The target was a PqqD family protein from a Gammaproteobacteria bacterium.

Target sequence: MTSITLDDKPLKNDACRMEELDDEILLYHPGNNKTLYINKSASIIWQLCTGEQTVADIISLIKDAYPAQPDDLEQDVIATLTELKDNDAVTMH

Starting nanobody, numbered sequentially along the chain: QVQLQESGGGLVQAGGSLRLSCAKSGRTFRAKFQGWFRQAPGKEREFVAAILEIPDFINYADSVKGRFTILRDKGMNTAYLQMNSLEPEDTAVYYCAARELDKRTRELEYFWGQGTQVTVSS

The two are predicted to dock like this:
Amino acid sequence: MTSITLDDKPLKNDACRMEELDDEILLYHPGNNKTLYINKSASIIWQLCTGEQTVADIISLIKDAYPAQPDDLEQDVIATLTELKDNDAVTMH
Amino acid sequence: QVQLQESGGGLVQAGGSLRLSCAKSGRTFRAKFQGWFRQAPGKEREFVAAILEIPDFINYADSVKGRFTILRDKGMNTAYLQMNSLEPEDTAVYYCAARELDKRTRELEYFWGQGTQVTVSS
Repeated sequence: MTSITLDDKPLKNDACRMEELDDEILLYHPGNNKTLYINKSASIIWQLCTGEQTVADIISLIKDAYPAQPDDLEQDVIATLTELKDNDAVTMH
Repeated sequence: QVQLQESGGGLVQAGGSLRLSCAKSGRTFRAKFQGWFRQAPGKEREFVAAILEIPDFINYADSVKGRFTILRDKGMNTAYLQMNSLEPEDTAVYYCAARELDKRTRELEYFWGQGTQVTVSS
């Protein structure tokens, strides 16, 4: 079982393309022809996955930019990163 | 050592405008987070506006939406807060803050300015 940890440094897959269509956000992976429909929060998290900052850093940056976030932000970020990883939209380093 | 310095504060009449600047001393500034906060006398510091280093991400406190605009000059290492339609309730000390990834330590460090006073008279 490969769990995401706060010290992991997620890196978005550069082959994926993000497009906004109407009220939806799409991540398209041309290599495996996958399309992942995501919400705004997930799109923000994915874009912060530069490989330079840890999961803890990403949580901290979101708290700074959205100070009214609920107490379960860490759980939400980890769940989002797990889904992105499972769909090959990010890798952990 | 990175230092942030605010400027552009002062006294202005209600309905007026001010532009605050936040300059980082030293090297090229590429913040992962750039934000503005304010603190009125006897109140807690509150969020005003922020940018993350991702496309089209800017967030504003509800009380300033439509009146304030946060901007960044990538080449000049300076962030701005354009404040229009100022109200007496906007009177506060305004602080800029930034987060930058230290290349040596790989830590995401927090930097705060000393603050600049904005006073809006009725």

All structures and binding outcomes described here were computed, and none was measured.

The complex between the target and the first design, p.Ile54Glu/p.Phe57Asp, was predicted to be tighter than the starting complex. In CDR2, Glu54 gave up the isoleucine's packing against target Ile44, Gln47 and Leu48. Binder Asp57 exchanged the phenyl ring's nonpolar contacts for a salt bridge to target Lys40 and a hydrogen bond to target Tyr66, which plausibly outweighed the lost packing. This design became the parent, the basis for further changes.

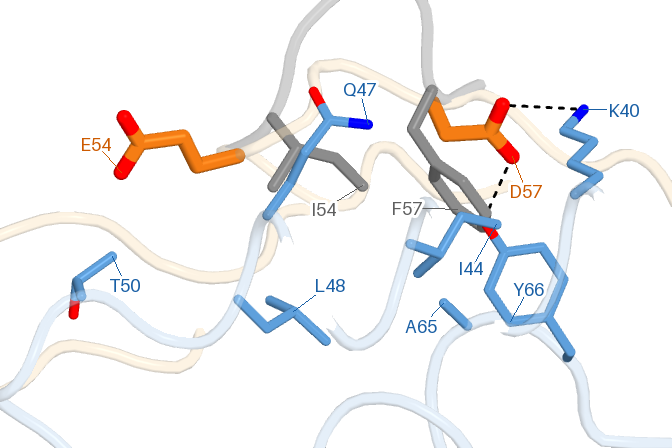
The p.Ile54Glu/p.Phe57Asp changes near target Lys40, Ile44, Leu48 and Tyr66, with old side chains gray, new ones orange and target residues blue. The close-ups each come from a single predicted structure, whose polar contacts are dashed; only those that persist from model to model count as bonds in the text.

Predicted binding with p.Arg30Phe/p.Tyr110Trp worsened. Arg30 in CDR1 had formed a salt bridge with target Glu52, whereas the uncharged phenylalanine found no lasting partner. Trp110 in CDR3 lay against target Asp64 as the tyrosine had, making the lost charge pair the likelier cause.

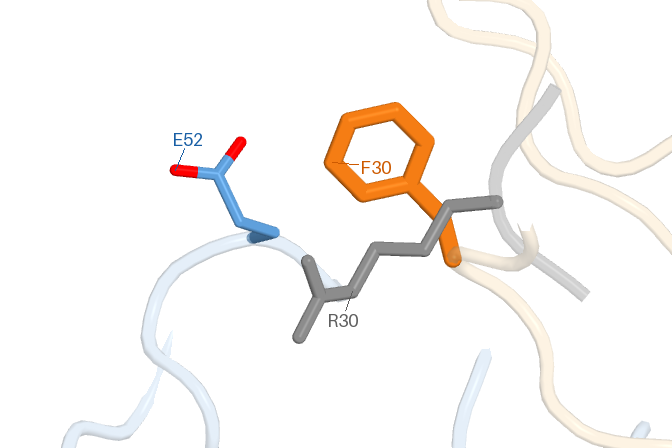
The p.Arg30Phe change beside target Glu52.

The p.Lys32Leu/p.Glu100Leu/p.Leu101Trp variant showed improved binding in the prediction. In CDR1, Leu32 surrendered the lysine's salt bridge to target Glu52 but rested against target Gln53 and Leu61. In CDR3, Trp101 hydrogen-bonded to that glutamate and spread across both it and Gln53, while position 100 remained without a stable contact. Broader packing may explain the gain, and all three changes passed into the new parent.

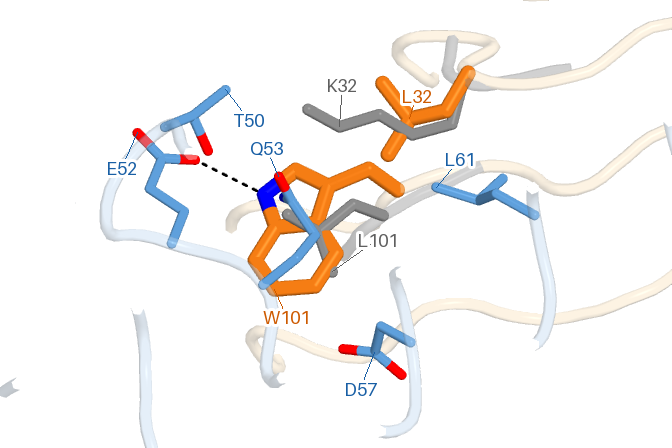
The p.Lys32Leu/p.Leu101Trp changes near target Glu52, Gln53 and Leu61.

Swapped into the parent, p.Ala50Glu was predicted to impair binding severely. The methyl group of Ala50 in CDR2 had touched target Ala65, and the variant could not be placed reliably on the target. A longer, charged side chain probably lacked room against this helix.

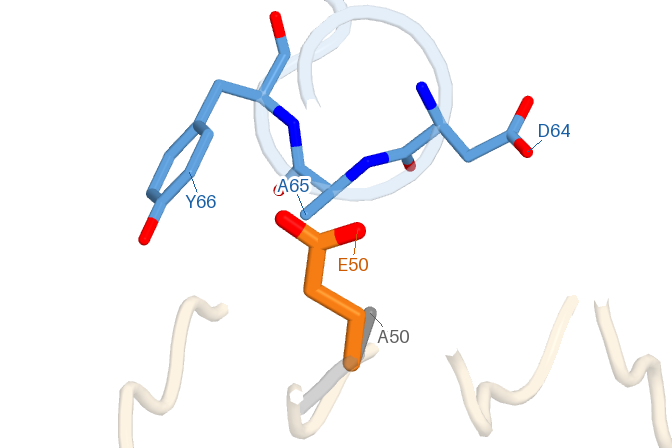
The p.Ala50Glu change, overlaid on the parent's pose, near target Asp64, Ala65 and Tyr66.

Modelling indicated that p.Ala50Trp greatly weakened the interface, again leaving no dependable binding arrangement. Since an acid and an aromatic residue had each failed alone, size seemed to be the constraint opposite target Ala65.

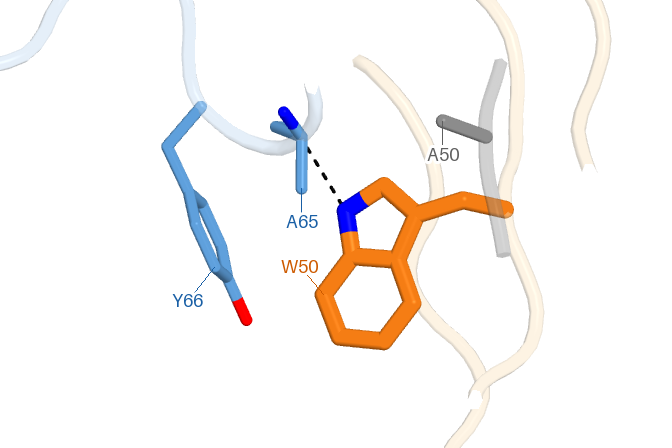
The p.Ala50Trp change beside target Ala65 and Tyr66.

The complex with p.Leu32Tyr/p.Asp57Glu/p.Tyr110Asn was predicted to be far looser than the parent's, and its geometry was uncertain. Binder Tyr110 had only grazed target Asp64. Lengthening binder Asp57 may have misaligned its bonds to target Lys40 and Tyr66, or the new tyrosine may have crowded target Leu61.

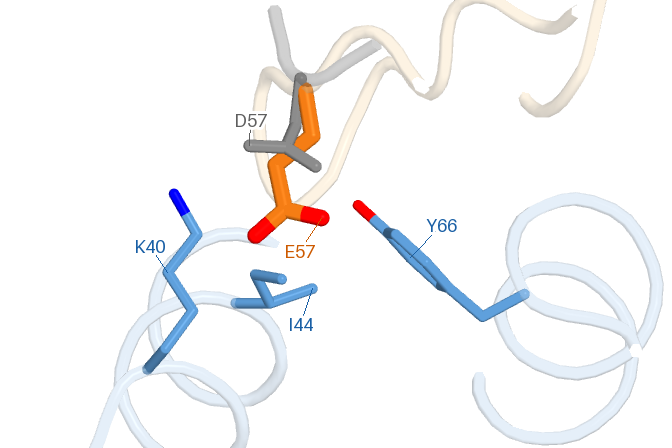
The p.Asp57Glu change, overlaid on the parent's pose, near target Lys40, Ile44 and Tyr66.

Computed binding with p.Leu32Phe/p.Phe33Val/p.Leu52Lys worsened sharply, and no credible pose emerged. The three original side chains, in CDR1 and CDR2, had together covered a patch including target Leu61, Asp64 and Ala65. Burying a lysine there would probably be costly, although the two changes of shape could also have contributed.

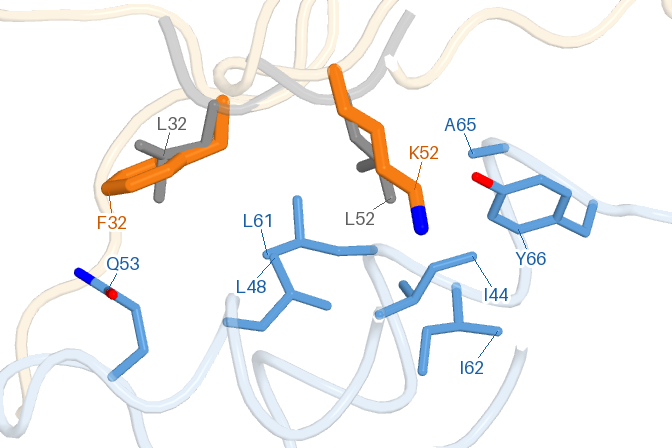
The p.Leu32Phe/p.Leu52Lys changes, overlaid on the parent's pose, near target Gln53, Leu61 and Ala65.

The p.Phe33His/p.Arg99Asn/p.Leu108Asn variant showed greatly reduced predicted binding, with no well-defined complex. In CDR3, Arg99 had paired with target Asp64, and Leu108 had leaned on target Asp57 and Leu61. The design removed that positive charge and made two hydrophobic contact residues polar, so several losses may have combined.

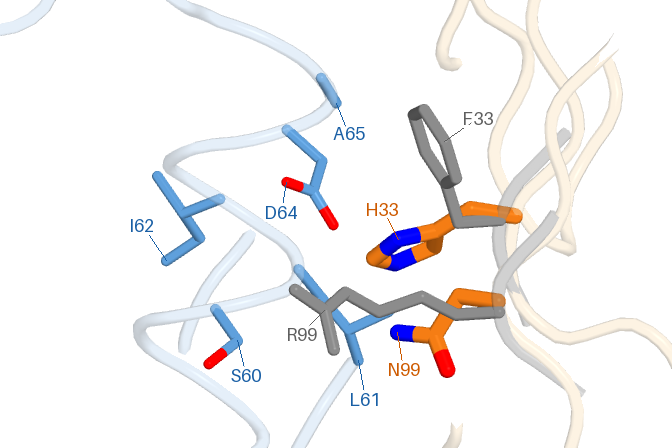
The p.Phe33His/p.Arg99Asn changes, overlaid on the parent's pose, near target Leu61, Asp64 and Ala65.

Introduced into the parent, p.Leu32Thr/p.Leu52Arg strongly impaired modelled binding and left the pose unresolved. Both leucines had touched target Leu61. As with lysine earlier, the result suggested that a charge was unwelcome at binder position 52, though both designs also altered Leu32.

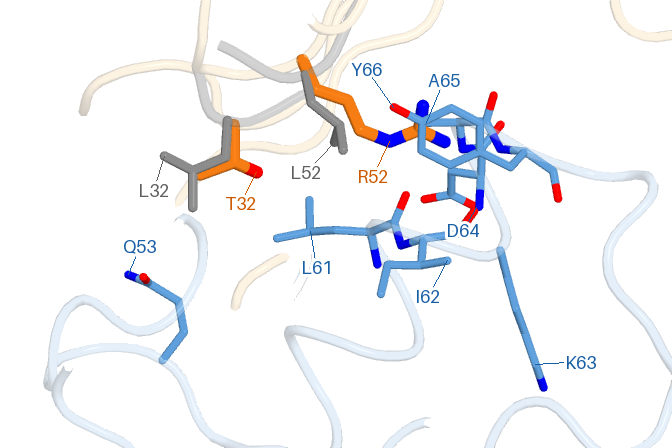
The p.Leu32Thr/p.Leu52Arg changes, overlaid on the parent's pose, near target Gln53, Leu61 and Ala65.

According to the model, p.Pro55His/p.Trp101Asn weakened the interface greatly. His55 in CDR2 kept the proline's contacts with target Ile44 and Gln47 and added a hydrogen bond to target Ser43. Binder Asn101 hydrogen-bonded to target Gln53 but lost the indole's packing and its bond to target Glu52. The new bonds apparently could not offset the lost surface, the bulkier histidine, or both.

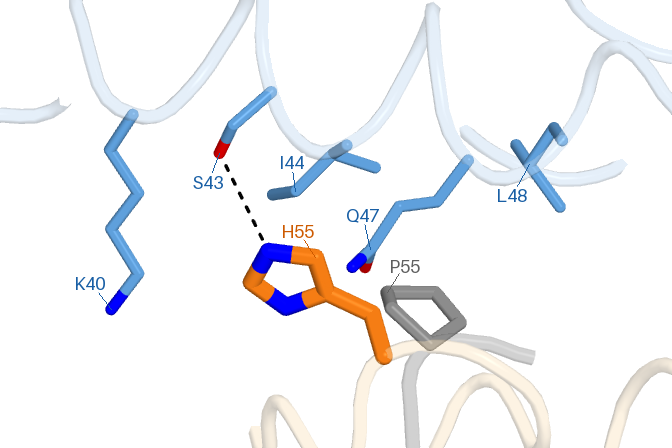
The p.Pro55His change near target Ser43, Ile44 and Gln47.

The complex with p.Leu32Ser/p.Asn59Val/p.Tyr110Arg was computed to be much weaker than the parent's, with no trustworthy structure. Asn59 in CDR2 had hydrogen-bonded to the backbone of target Ala65, which a valine side chain cannot do. Serine also offered less surface to target Leu61, but the individual effects could not be separated.

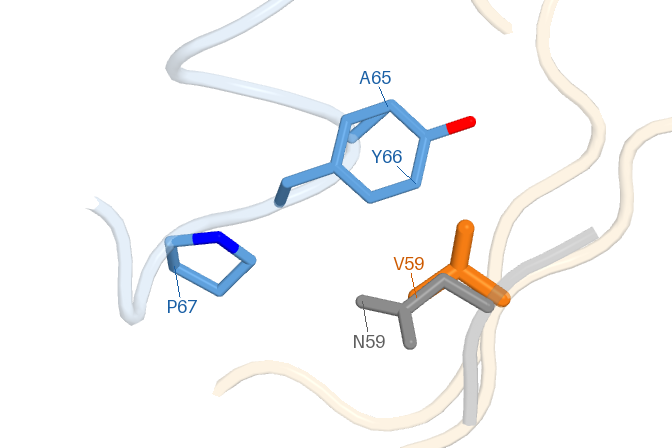
The p.Asn59Val change, overlaid on the parent's pose, near target Ala65, Tyr66 and Pro67.

Expected binding with p.Asp57Gly/p.Arg99Tyr/p.Arg106Ser fell steeply, and the nanobody found no clear placement. Replacing Arg106 in CDR3 removed a like charge near target Lys9. Any relief was presumably outweighed by losing the binder's charged partners for target Lys40 and Asp64.

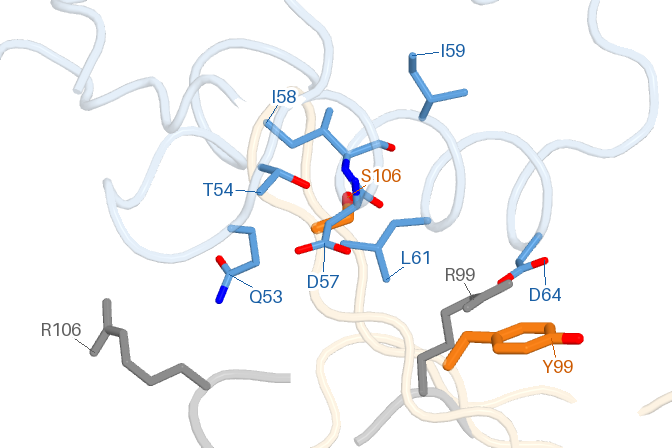
The p.Arg99Tyr/p.Arg106Ser changes, overlaid on the parent's pose, near target Asp57, Leu61 and Asp64.

The p.Asp57Leu/p.Arg99Asn/p.Trp101Lys variant showed far poorer computed binding and gave no reliable contacts. Different replacements had removed the same two salt bridges, which supported their importance, although the binder's tryptophan was lost as well.

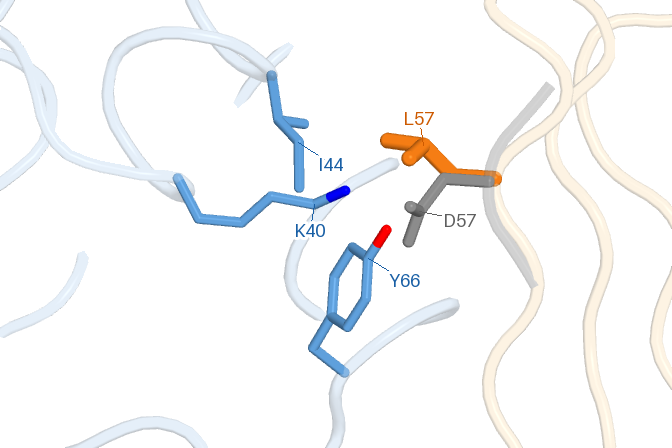
The p.Asp57Leu change, overlaid on the parent's pose, near target Lys40, Ile44 and Tyr66.

Placed in the parent, p.Glu54Leu/p.Trp101Gln impaired predicted binding. Binder Leu54, like the glutamate, only brushed the target. Binder Gln101 hydrogen-bonded to target Gln53 without reproducing the tryptophan's packing. That loss was the more evident explanation, and a new salt bridge from binder Arg106 to target Glu52 did not rescue the design.

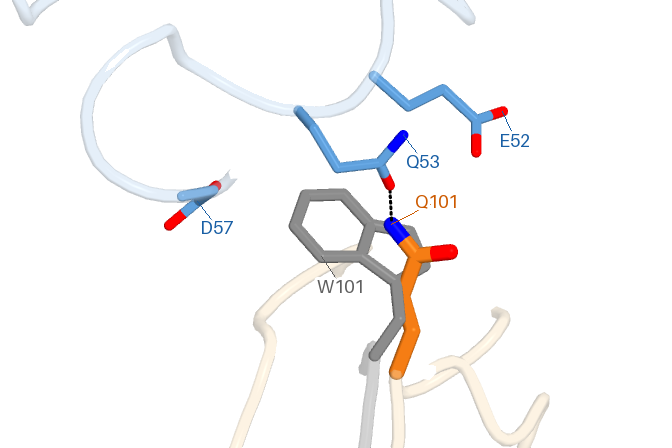
The p.Trp101Gln change near target Glu52, Gln53 and Asp57.

In the model, p.Glu54Asp/p.Leu108Ile weakened the interface drastically, leaving the pose in doubt. Binder Glu54 had made only glancing contacts, while Leu108 had lain against target Asp57 and Leu61. Isoleucine branches nearer the backbone and may have fitted poorly, but the contacts did not explain so large an effect from such conservative changes.

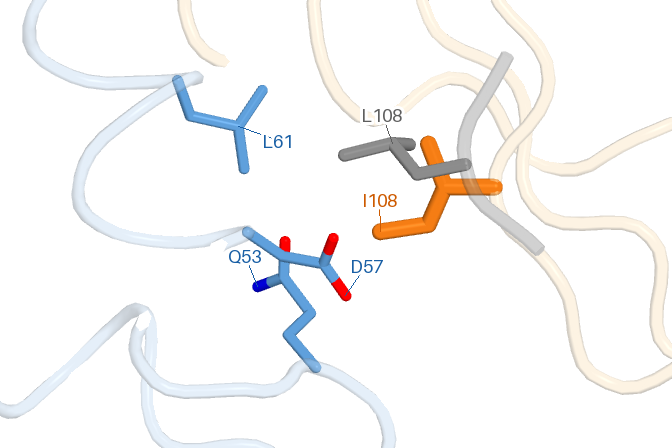
The p.Leu108Ile change near target Gln53, Asp57 and Leu61.

The complex with p.Pro55Ala was predicted to be far tighter than the parent's. Alanine preserved the contacts with target Ile44 and Gln47. Nearby, binder Leu52 traded target Tyr66 for Leu48, and binder Asp57 gained packing against target Ile44 and Tyr66. Replacing the rigid ring with a small side chain may have let CDR2 settle more closely. This design became the parent.

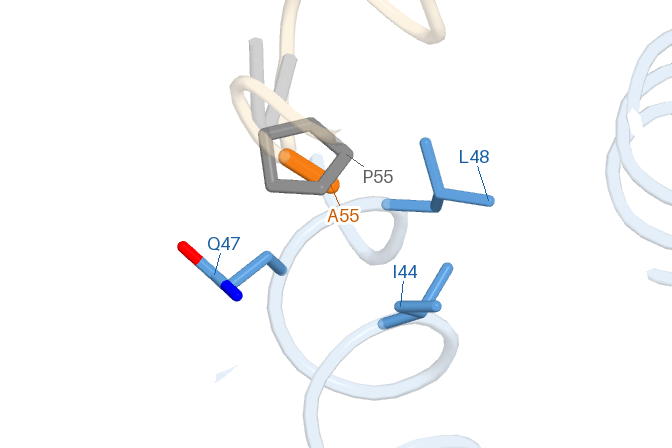
The p.Pro55Ala change near target Ile44, Gln47 and Leu48.

Modelled binding with p.Glu54Thr/p.Tyr110Asn worsened. In this parent, Glu54 rested on target Thr50, which the shorter threonine scarcely reached. Binder Asn110 lost the tyrosine's faint contact with target Asp64, and binder Ala55 slipped off target Gln47, so small losses may have accumulated.

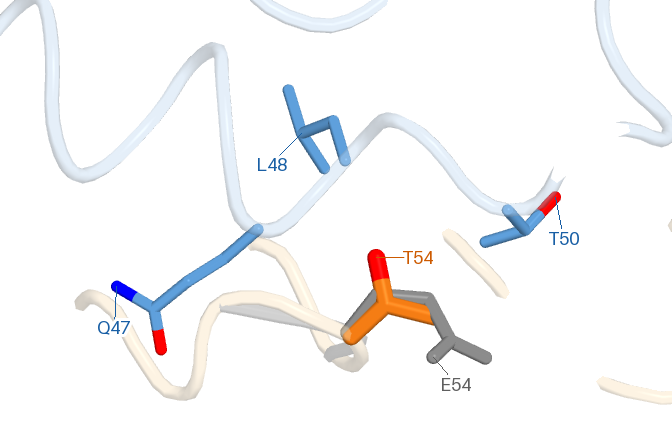
The p.Glu54Thr change near target Gln47, Leu48 and Thr50.

The p.Trp101Arg variant showed essentially unchanged predicted binding. In place of the indole's packing, arginine hydrogen-bonded to target Gln53 and the backbone of target Glu52, and formed a salt bridge with target Asp57. Binder Arg106 also replaced Arg30 as the charged partner of target Glu52. The polar network appeared roughly to balance the lost packing, and the parent was retained.

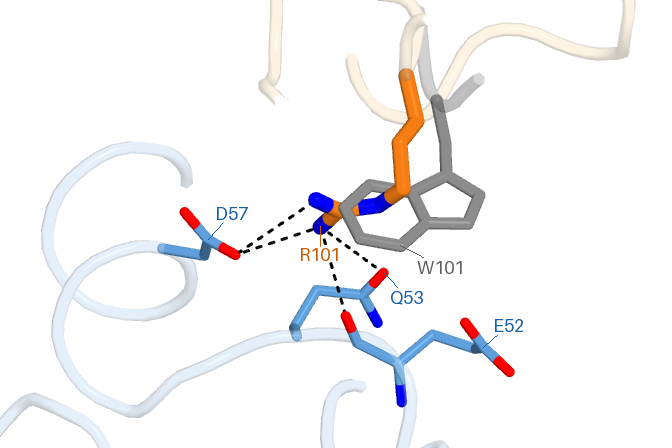
The p.Trp101Arg change near target Glu52, Gln53 and Asp57.

The best design overall carried p.Lys32Leu/p.Ile54Glu/p.Pro55Ala/p.Phe57Asp/p.Glu100Leu/p.Leu101Trp. It was predicted to bind far better than the starting nanobody, through a confidently modelled interface.

Final sequence: QVQLQESGGGLVQAGGSLRLSCAKSGRTFRALFQGWFRQAPGKEREFVAAILEEADDINYADSVKGRFTILRDKGMNTAYLQMNSLEPEDTAVYYCAARLWDKRTRELEYFWGQGTQVTVSS

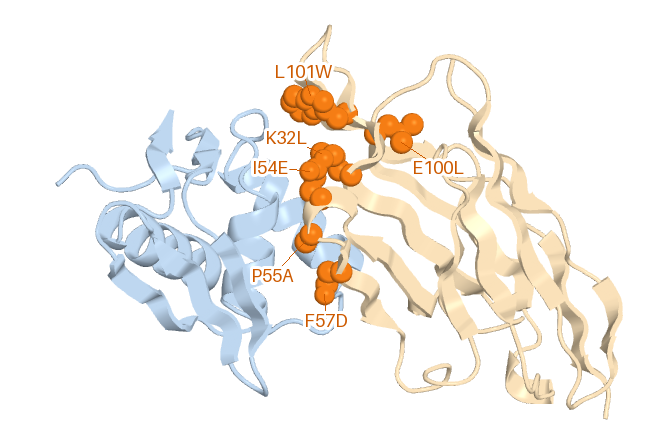
The whole final complex, with the target pale blue, the binder pale orange and side chains that differ from the start as orange spheres.

The predictions favored a binder that covered target Leu61 and Ala65 with nonpolar side chains, here Leu32, Phe33, Phe47, Ala50, Leu52 and Leu108. Around this patch they favored matched polar groups: binder Asp57 for target Lys40 and Tyr66, binder Asn59 for the backbone of target Ala65, and binder Arg30 and Arg99 for target Glu52 and Asp64, respectively. These preferences, like that for binder Glu54, rested largely on contacts and combined changes.

Single changes gave the firmest guidance, favoring alanine at binder positions 50 and 55 and accepting either tryptophan or arginine at 101. The predictions argued against bulk at 50 and proline at 55 and, less directly, against positive charge at 52, smaller amides at 101 and removal of the salt bridges made by positions 57 and 99.